Researcher: The target is a DUF3168 domain-containing protein from a Cellulosimicrobium species: MNVDDKVLVTRVIEVLADRCGWAWRPAGPAYTEADDVGLYYGPIGTTPNRAVGVTLYAADDGMAEGALSVRRVQLRFRGAPRDPSSPDELASRAFDALAGLSRVAGFAVVTPGPRGAPMGVDGNHRSARADSYQIIIDLPED

The starting nanobody, numbered sequentially, is: QVQLVESGGGLVQVGGSLRLSCVVSGSIFRNGLVGWYRQAPGKRREMVADISSNGNAHYAGSVKGRFTISRDNAKKTSYLQMNNVKPEDTGVYYCRLLSYGRYWGQGTQVTVSS

In silico complex, binder last:
């Protein structure tokens, strides 16, 4: 099993940046409110209001027949202040970018998992939502 | 429970055409990557073509320009149109679905005769 989990999560972020037009600046400069939507590896920072964090939460390496490896990632969507529908708009964009995606960034296929987990409202009145995706990595057969 | 059933195999003359079909039982087809693989006697199973849920197709170099993969999501069916077939296309053709898991059909024989 030769999947690098940091690389895999980063590739998911890069697909979202490319297909959704969301900002990804891991080496800076820091996001400001001029950024429409900011992508995060893991925990979402304070800025911008609309943000998406990507976290690996499960891995299953090669236990299925052959060399099949599976990764499960959670996308956390934080919306605009005082707009409970804002996370749903972000989640719909991510779904269009990811569901059924194949043969991109080293993924064999991306399938949706459970979507729409409510994650509460923060001190700035920003609602959040979490969606899960399964990433299948089709390792070479010998 | 998921089943993949291939059909359309048989004997075809060199330069001829044949269409294979794969019917998938189960909703997991919708977001899956469906493809066709083949195995000649004494050789490894090799990818021929696959097609994503949104219609993006990929082909092995040996079949590009001659074979066309398609899918009908409403019928949960994939098709492999084989044109201008060559003797090296002879083998057992398997349908594969990659969606929440890996699933194979039982295969259908294609034999190209001169």
């Amino acid at each position: 099993m030769n999947v690098d989990d940091k690389v895999l999560v980063t590739r998911v972020i890069e697909v979202l940046a490319d297909r959704c037009g969301w900002a990804w600046r891991p080496a800076g400069p820091a996001y400001t409110e001029a950024d429409d939507v900011g992508l995060y590896y893991g925990p979402i920072g304070t800025t911008p209001n609309r943000a998406v964090g990507v976290t690996l939460y499960a891995a299953d390496d090669g236990m299925a027949e052959g060399a099949l490896s599976v990764r499960r990632v959670q996308l956390r969507f934080r919306g605009a202040p005082r707009d409970p529908s804002s996370p749903d708009e972000l989640a719909s964009r991510a779904f269009d970018a990811l569901a059924g995606l194949s043969r991109v960034a080293g993924f064999a296929v991306v399938t949706p998992g459970p979507r729409g987990a409510p994650m509460g409202v923060d001190g700035n009145h920003r609602s959040a939502r979490a969606d899960s995706y399964q990433i299948i990595i089709d390792l070479p057969e010998d | 429970q998921v089943q993949l059933v291939e059909s359309g195999g048989g004997l075809v003359q060199v330069g001829g055409s044949l269409r294979l079909s794969c019917v998938v039982s189960g909703s997991i087809f919708r977001n899956g990557l469906v493809g066709w693989y083949r195995q000649a006697p004494g050789k490894r199973r090799e990818m021929v073509a696959d097609i994503s849920s949104n219609g993006n197709a990929h082909y092995a170099g040996s079949v590009k320009g001659r074979f066309t993969i398609s899918r009908d999501n409403a019928k949960k069916t994939s098709y492999l149109q084989m044109n201008n077939v060559k003797p090296e296309d002879t083998g057992v053709y398997y349908c594969r679905l990659l969606s929440y898991g890996r699933y194979w059909g039982q295969g259908t024989q294609v034999t190209v005769s001169s």

Modeller: All structures and binding outcomes here are computed, not measured.

Researcher: What do the binder changes S99H and G101Q do? In CDR3, S99 grazes target T111 and I136, and G101 grazes target L68 and I136.

Modeller: The mutant ranks far worse than the start, with no reliable pose. Larger side chains may crowd this loop, though either change could be responsible.

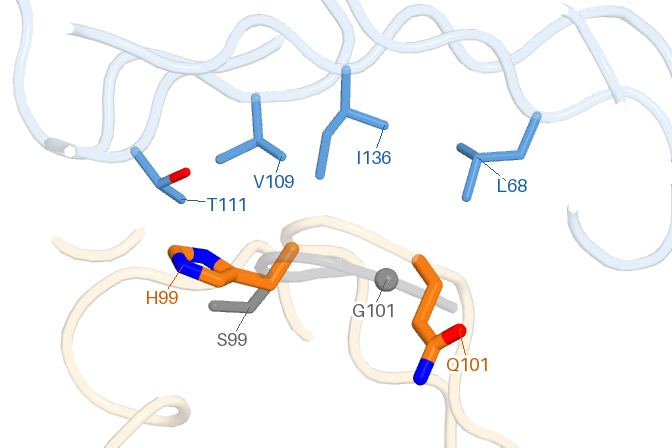
S99H and G101Q overlaid on the earlier pose near L68, T111 and I136, with old side chains gray, new ones orange and target residues blue. Here and below, any dashes link polar atoms that lie close in one sampled model; some don't hold up in repeat predictions, and the text doesn't count them.

Researcher: And D50P with L98F? D50 in CDR2 forms a salt bridge with target R103, while L98 in CDR3 rests on target V109, I136 and D138.

Modeller: This pair is predicted to bind far worse, and its placement is uncertain. Proline cannot keep the salt bridge, and phenylalanine may be too bulky.

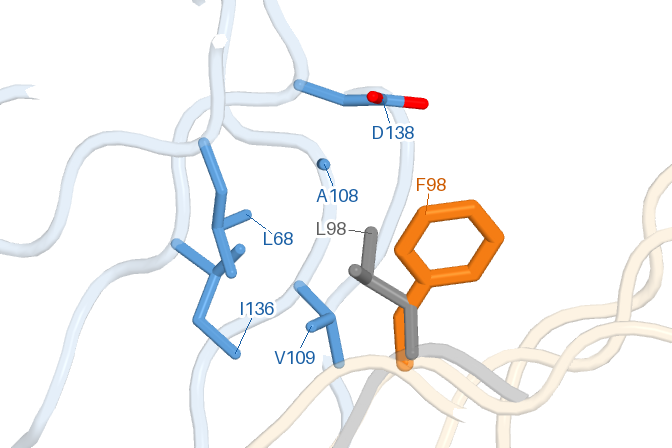
L98F overlaid on the earlier pose beside target V109, I136 and D138.

Researcher: What about G32S with H58G? G32 in CDR1 brushes target V109, and H58 in CDR2 lies against target R103.

Modeller: It ranks far worse, without a dependable pose. Glycine removes the ring that meets R103, but the serine could also be at fault.

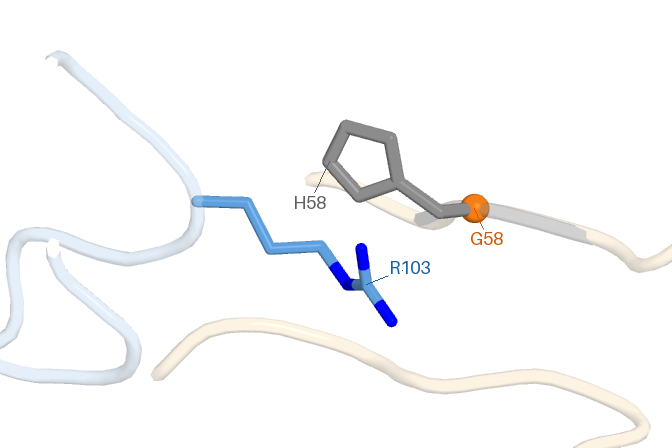
H58G overlaid on the earlier pose beside target R103.

Researcher: How do S52N and R96F fare? S52 in CDR2 skims target G100 and S102, and R96 in CDR3 makes a salt bridge with target D138.

Modeller: The mutant is predicted to bind better and becomes the running best. N52 hydrogen-bonds to the target's G100 backbone and S102, while binder F96, Y37 and W104 settle against target P140. Binder R96, L98 and R102 lose target D138, and binder R44 loses target D142. The new contacts apparently outweigh those losses, though neither change can take sole credit.

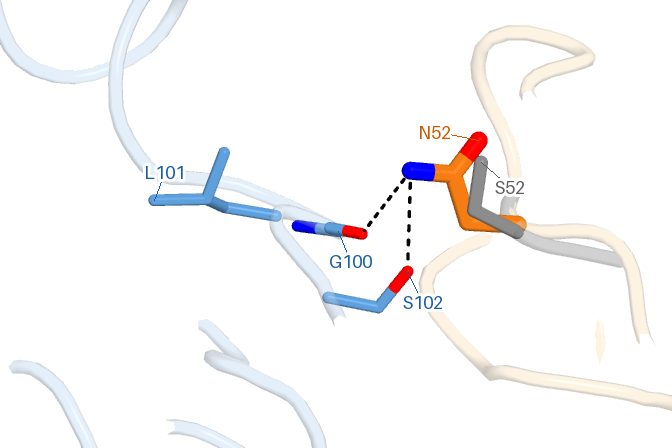
S52N beside target G100, L101 and S102.

Researcher: Suppose N52S replaces the asparagine making those hydrogen bonds, while H58F replaces the histidine on target R103?

Modeller: That ranks worse than the running best. The binder docks differently, with S52 hydrogen-bonding to target D60 and F58 against target A58 and R72. The original contacts may help fix its orientation.

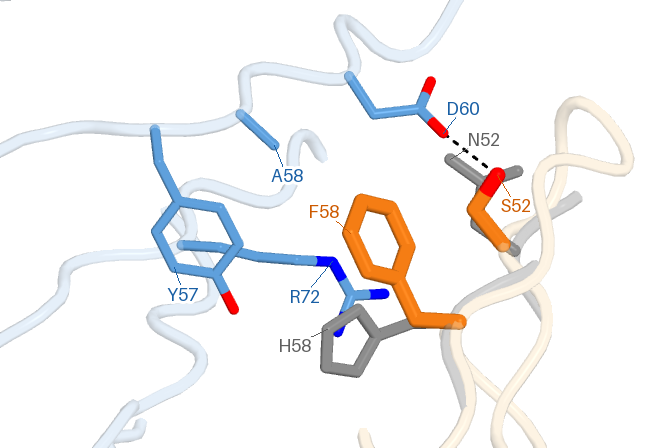
N52S and H58F near target A58, D60 and R72, with the old binder overlaid on the new pose.

Researcher: What about L33K with Y100F? L33 in CDR1 contacts target S102 and V109. Y100 in CDR3 covers target T111 and P112, hydrogen-bonding to the P112 backbone.

Modeller: The mutant is predicted to bind far worse, and no clear pose emerges. It puts a charge beside a valine and removes the tyrosine's hydroxyl, and either could be costly.

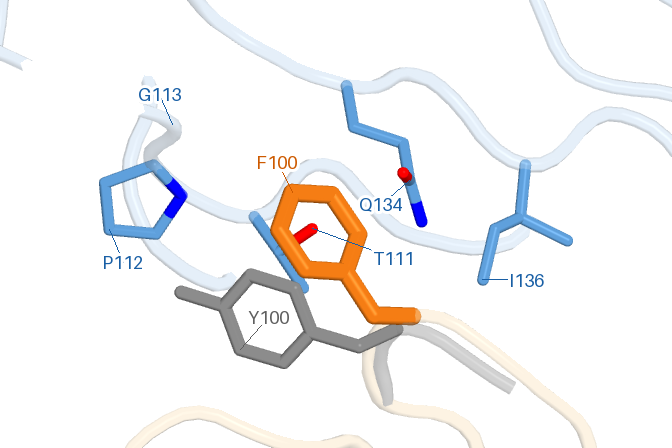
Y100F overlaid on the earlier pose near target T111 and P112.

Researcher: And N31Y alone? N31 in CDR1 sits against target P112.

Modeller: It ranks better and is carried forward. Tyrosine keeps P112 and also reaches target F95, in a helix, and A99. Its broad ring probably covers a hydrophobic patch that asparagine is too small and polar to use.

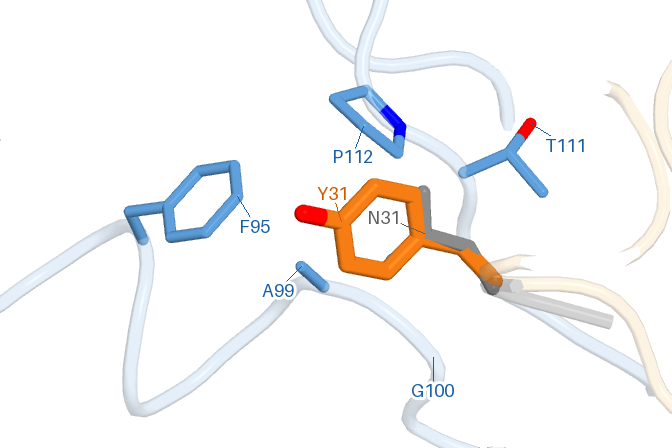
N31Y among target F95, A99 and P112.

Researcher: How about L33R with L98Y? Both leucines touch target V109, and L98 also meets target I136.

Modeller: Together they rank far worse, leaving the pose unresolved. These hydrophobic strand residues probably suit compact, nonpolar partners.

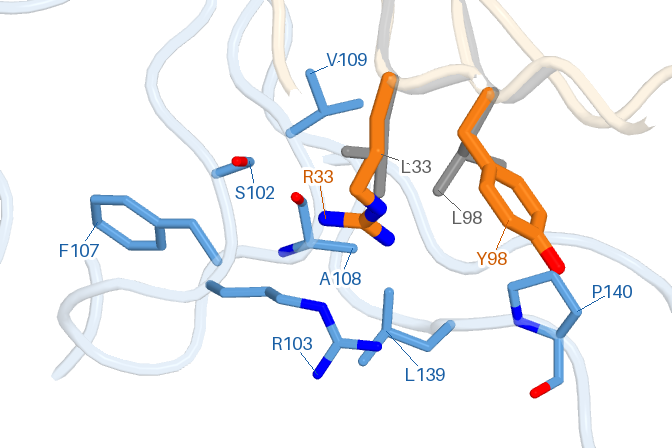
L33R and L98Y overlaid on the earlier pose near target A108 and V109.

Researcher: What if L33I alone replaces the leucine on target V109?

Modeller: It is predicted to bind far worse. Isoleucine touches both V109 and target S102, so the contacts don't explain the drop. Branching next to the backbone may fit poorly here.

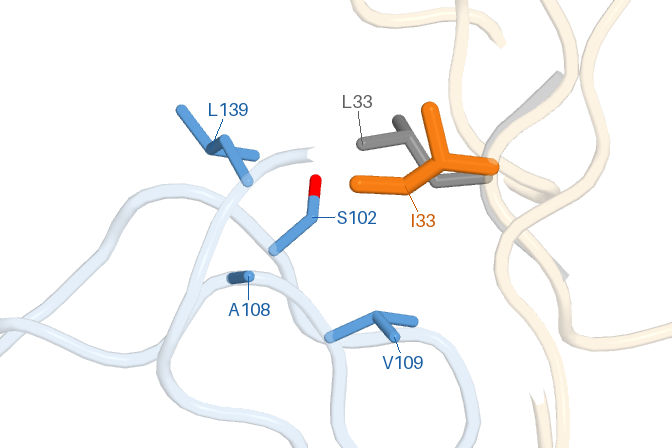
L33I beside target S102 and V109.

Researcher: And L33Y with R102G? L33 meets target V109, while R102 in CDR3 leans on target L68 and hydrogen-bonds to the target's G66 backbone.

Modeller: This mutant ranks far worse and adopts another pose. Y33 contacts target V109 and I136, while binder G102 only brushes target M63. Either the added bulk or the lost arginine could drive the shift.

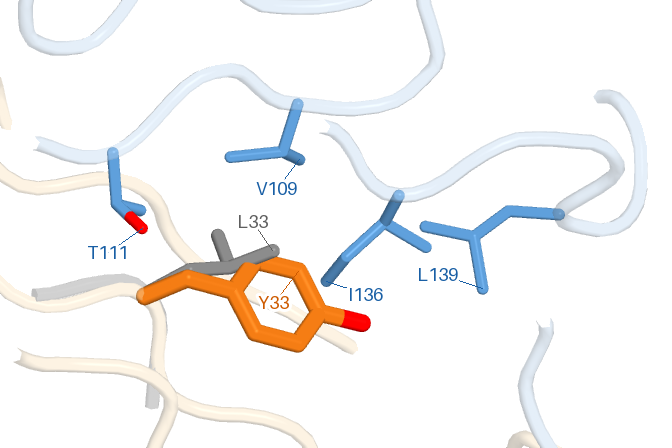
L33Y near target V109 and I136, with the old binder overlaid on the new pose.

Researcher: What does N52L do? The asparagine hydrogen-bonds to the target's G100 backbone and S102.

Modeller: The mutant is predicted to bind far worse, with no trustworthy pose. Leucine is similar in size but lacks the amide, which suggests that this target loop needs a hydrogen-bonding partner.

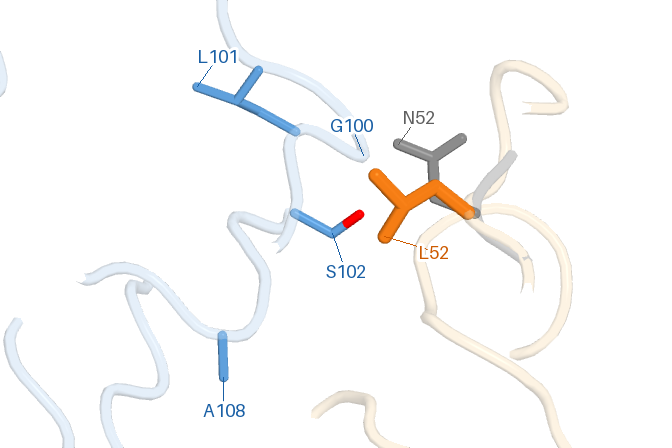
N52L overlaid on the earlier pose near target G100 and S102.

Researcher: How do S53V and G101L compare? S53 in CDR2 grazes target A99 and G100, and G101 grazes target L68, Q134 and I136.

Modeller: They rank worse. V53 keeps the same faint contacts, and binder L101 brushes only L68, so the extra hydrophobic surface seems to find nothing to bury against.

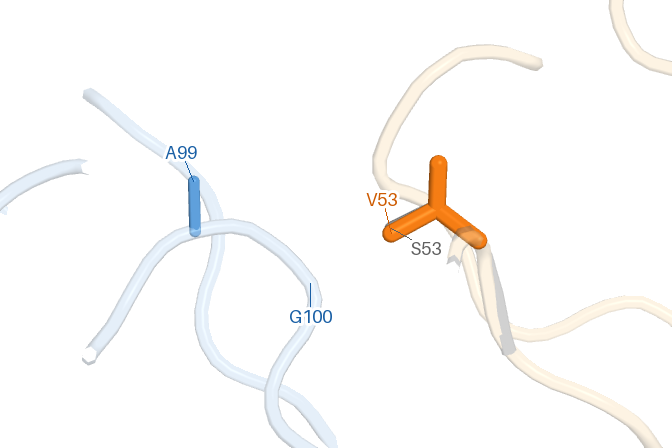
S53V beside target A99 and G100.

Researcher: And G101R alone, at that same glycine near target L68, Q134 and I136?

Modeller: That ranks far worse. Arginine just skims L68, and binder Y100 loses target T111 and P112, including the hydrogen bond. Glycine may permit the loop shape that positions Y100, consistent with the glutamine and leucine mutants.

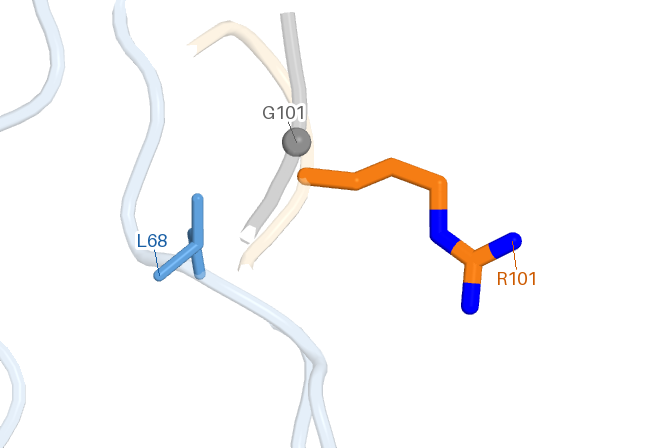
G101R beside target L68.

Researcher: What about L33P, at the contact with target V109?

Modeller: It is predicted to bind far worse. Proline still touches V109, and the binder's Y100 backbone gains a hydrogen bond to target Q134. However, binder Y31 loses target F95, and binder Y37 loses target P140. The short, rigid residue may shift how the binder sits.

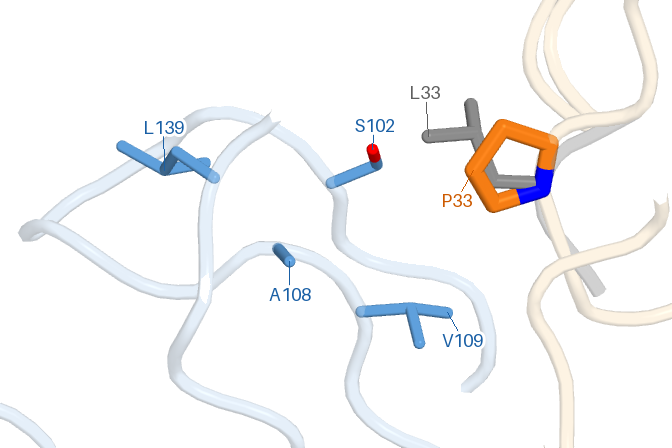
L33P near target A108 and V109.

Researcher: And L33F, putting an aromatic ring where leucine meets target V109?

Modeller: The mutant ranks far worse. F33 contacts target S102 and V109, and binder Y37 gains target E141, so the contacts offer no explanation. Taken with the other replacements, this suggests that leucine's exact shape matters.

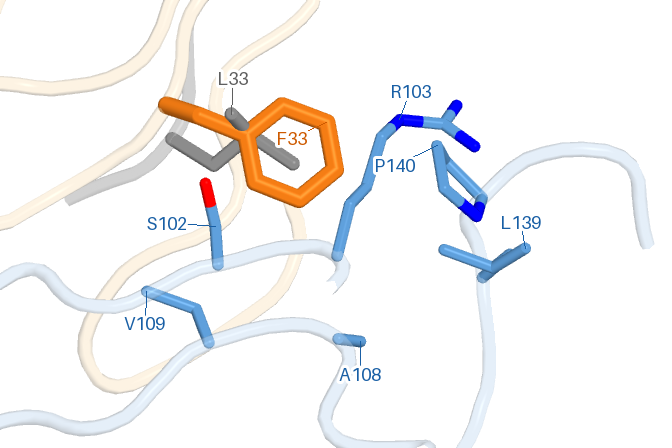
L33F near target S102 and V109.

Researcher: What happens with N56V and F96R? N56 in CDR2 has no consistent target contact, and F96 rests on target P140.

Modeller: The mutant is predicted to bind better and becomes the running best. Neither new residue holds a steady contact, and binder Y37 and W104 also leave P140. The contacts don't account for the gain, but the P140 patch appears dispensable, which points toward N52 as the useful half of the earlier pair.

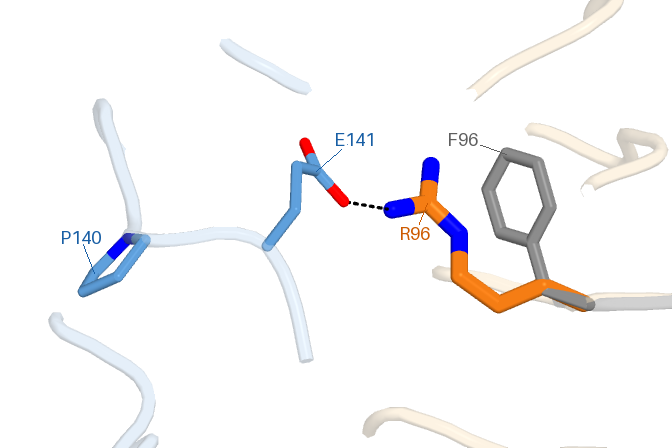
F96R near target P140 and E141.

Researcher: How about Y31A with L98F? Y31 covers target F95, A99 and P112, and L98 touches target I136.

Modeller: This ranks far worse, and no pose is convincing. Alanine cannot span the tyrosine's patch, and a ring at 98 may again be too large, though that change never appears alone.

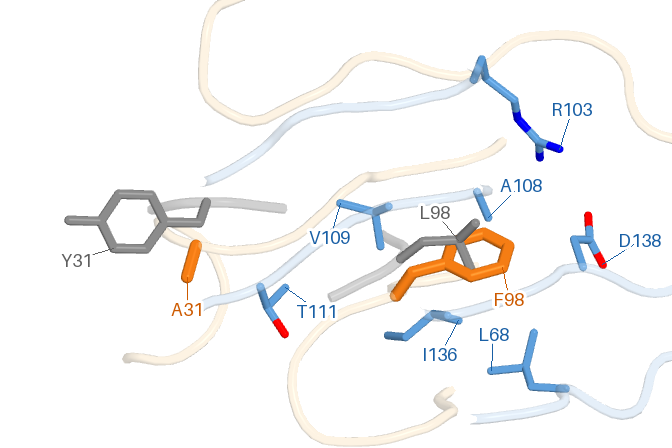
Y31A and L98F near target V109, T111 and I136.

Researcher: And S99E? The serine lightly touches target T111, Q134 and I136.

Modeller: It is predicted to bind worse. Glutamate only grazes T111 and I136, although binder Y31 gains T111 and binder L98 gains target D138. A larger, charged residue may be poorly accommodated beside I136.

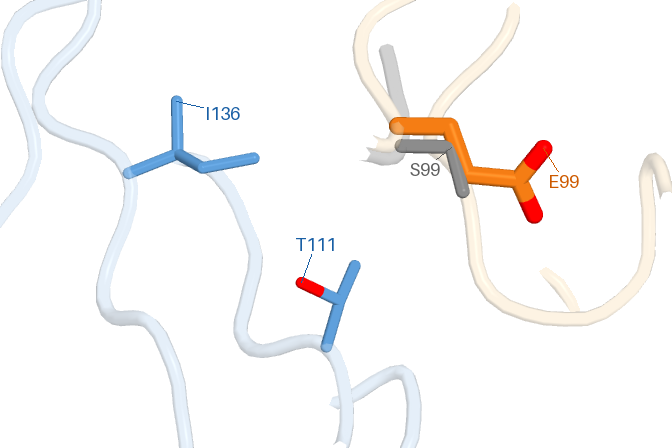
S99E beside target T111 and I136.

Researcher: Which design is best overall?

Modeller: The one carrying N31Y, S52N and N56V, with arginine restored at 96. It ranks far better than the start, and its predicted interface is confident: QVQLVESGGGLVQVGGSLRLSCVVSGSIFRYGLVGWYRQAPGKRREMVADINSNGVAHYAGSVKGRFTISRDNAKKTSYLQMNNVKPEDTGVYYCRLLSYGRYWGQGTQVTVSS

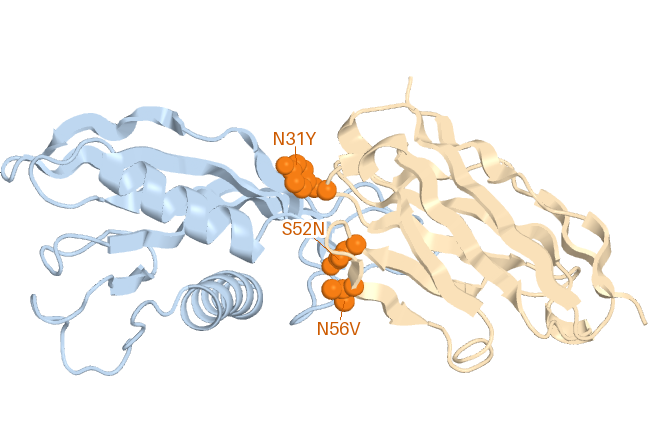
The final complex, with the target pale blue, the binder pale orange and side chains that differ from the start as orange spheres.

Researcher: What does this target want from a binder?

Modeller: The predictions favor a large aromatic at binder position 31, covering target F95, A99 and P112, and an asparagine at 52, hydrogen-bonding to the target's G100 backbone and S102. They favor leucine at 33 against target V109, where even isoleucine ranks far worse.

The best design also keeps binder D50 and H58 on target R103, L98 on target I136, Y100 on target T111 and P112, and R102 on target G66 and L68. These positions change only in pairs, so their individual importance is less certain.

The predictions argue against replacing binder L33, making 52 hydrophobic, or putting large or charged side chains in place of binder S99 and G101. Contacts with target D138 and P140 appear optional, and extra contacts alone do not ensure a better ranking.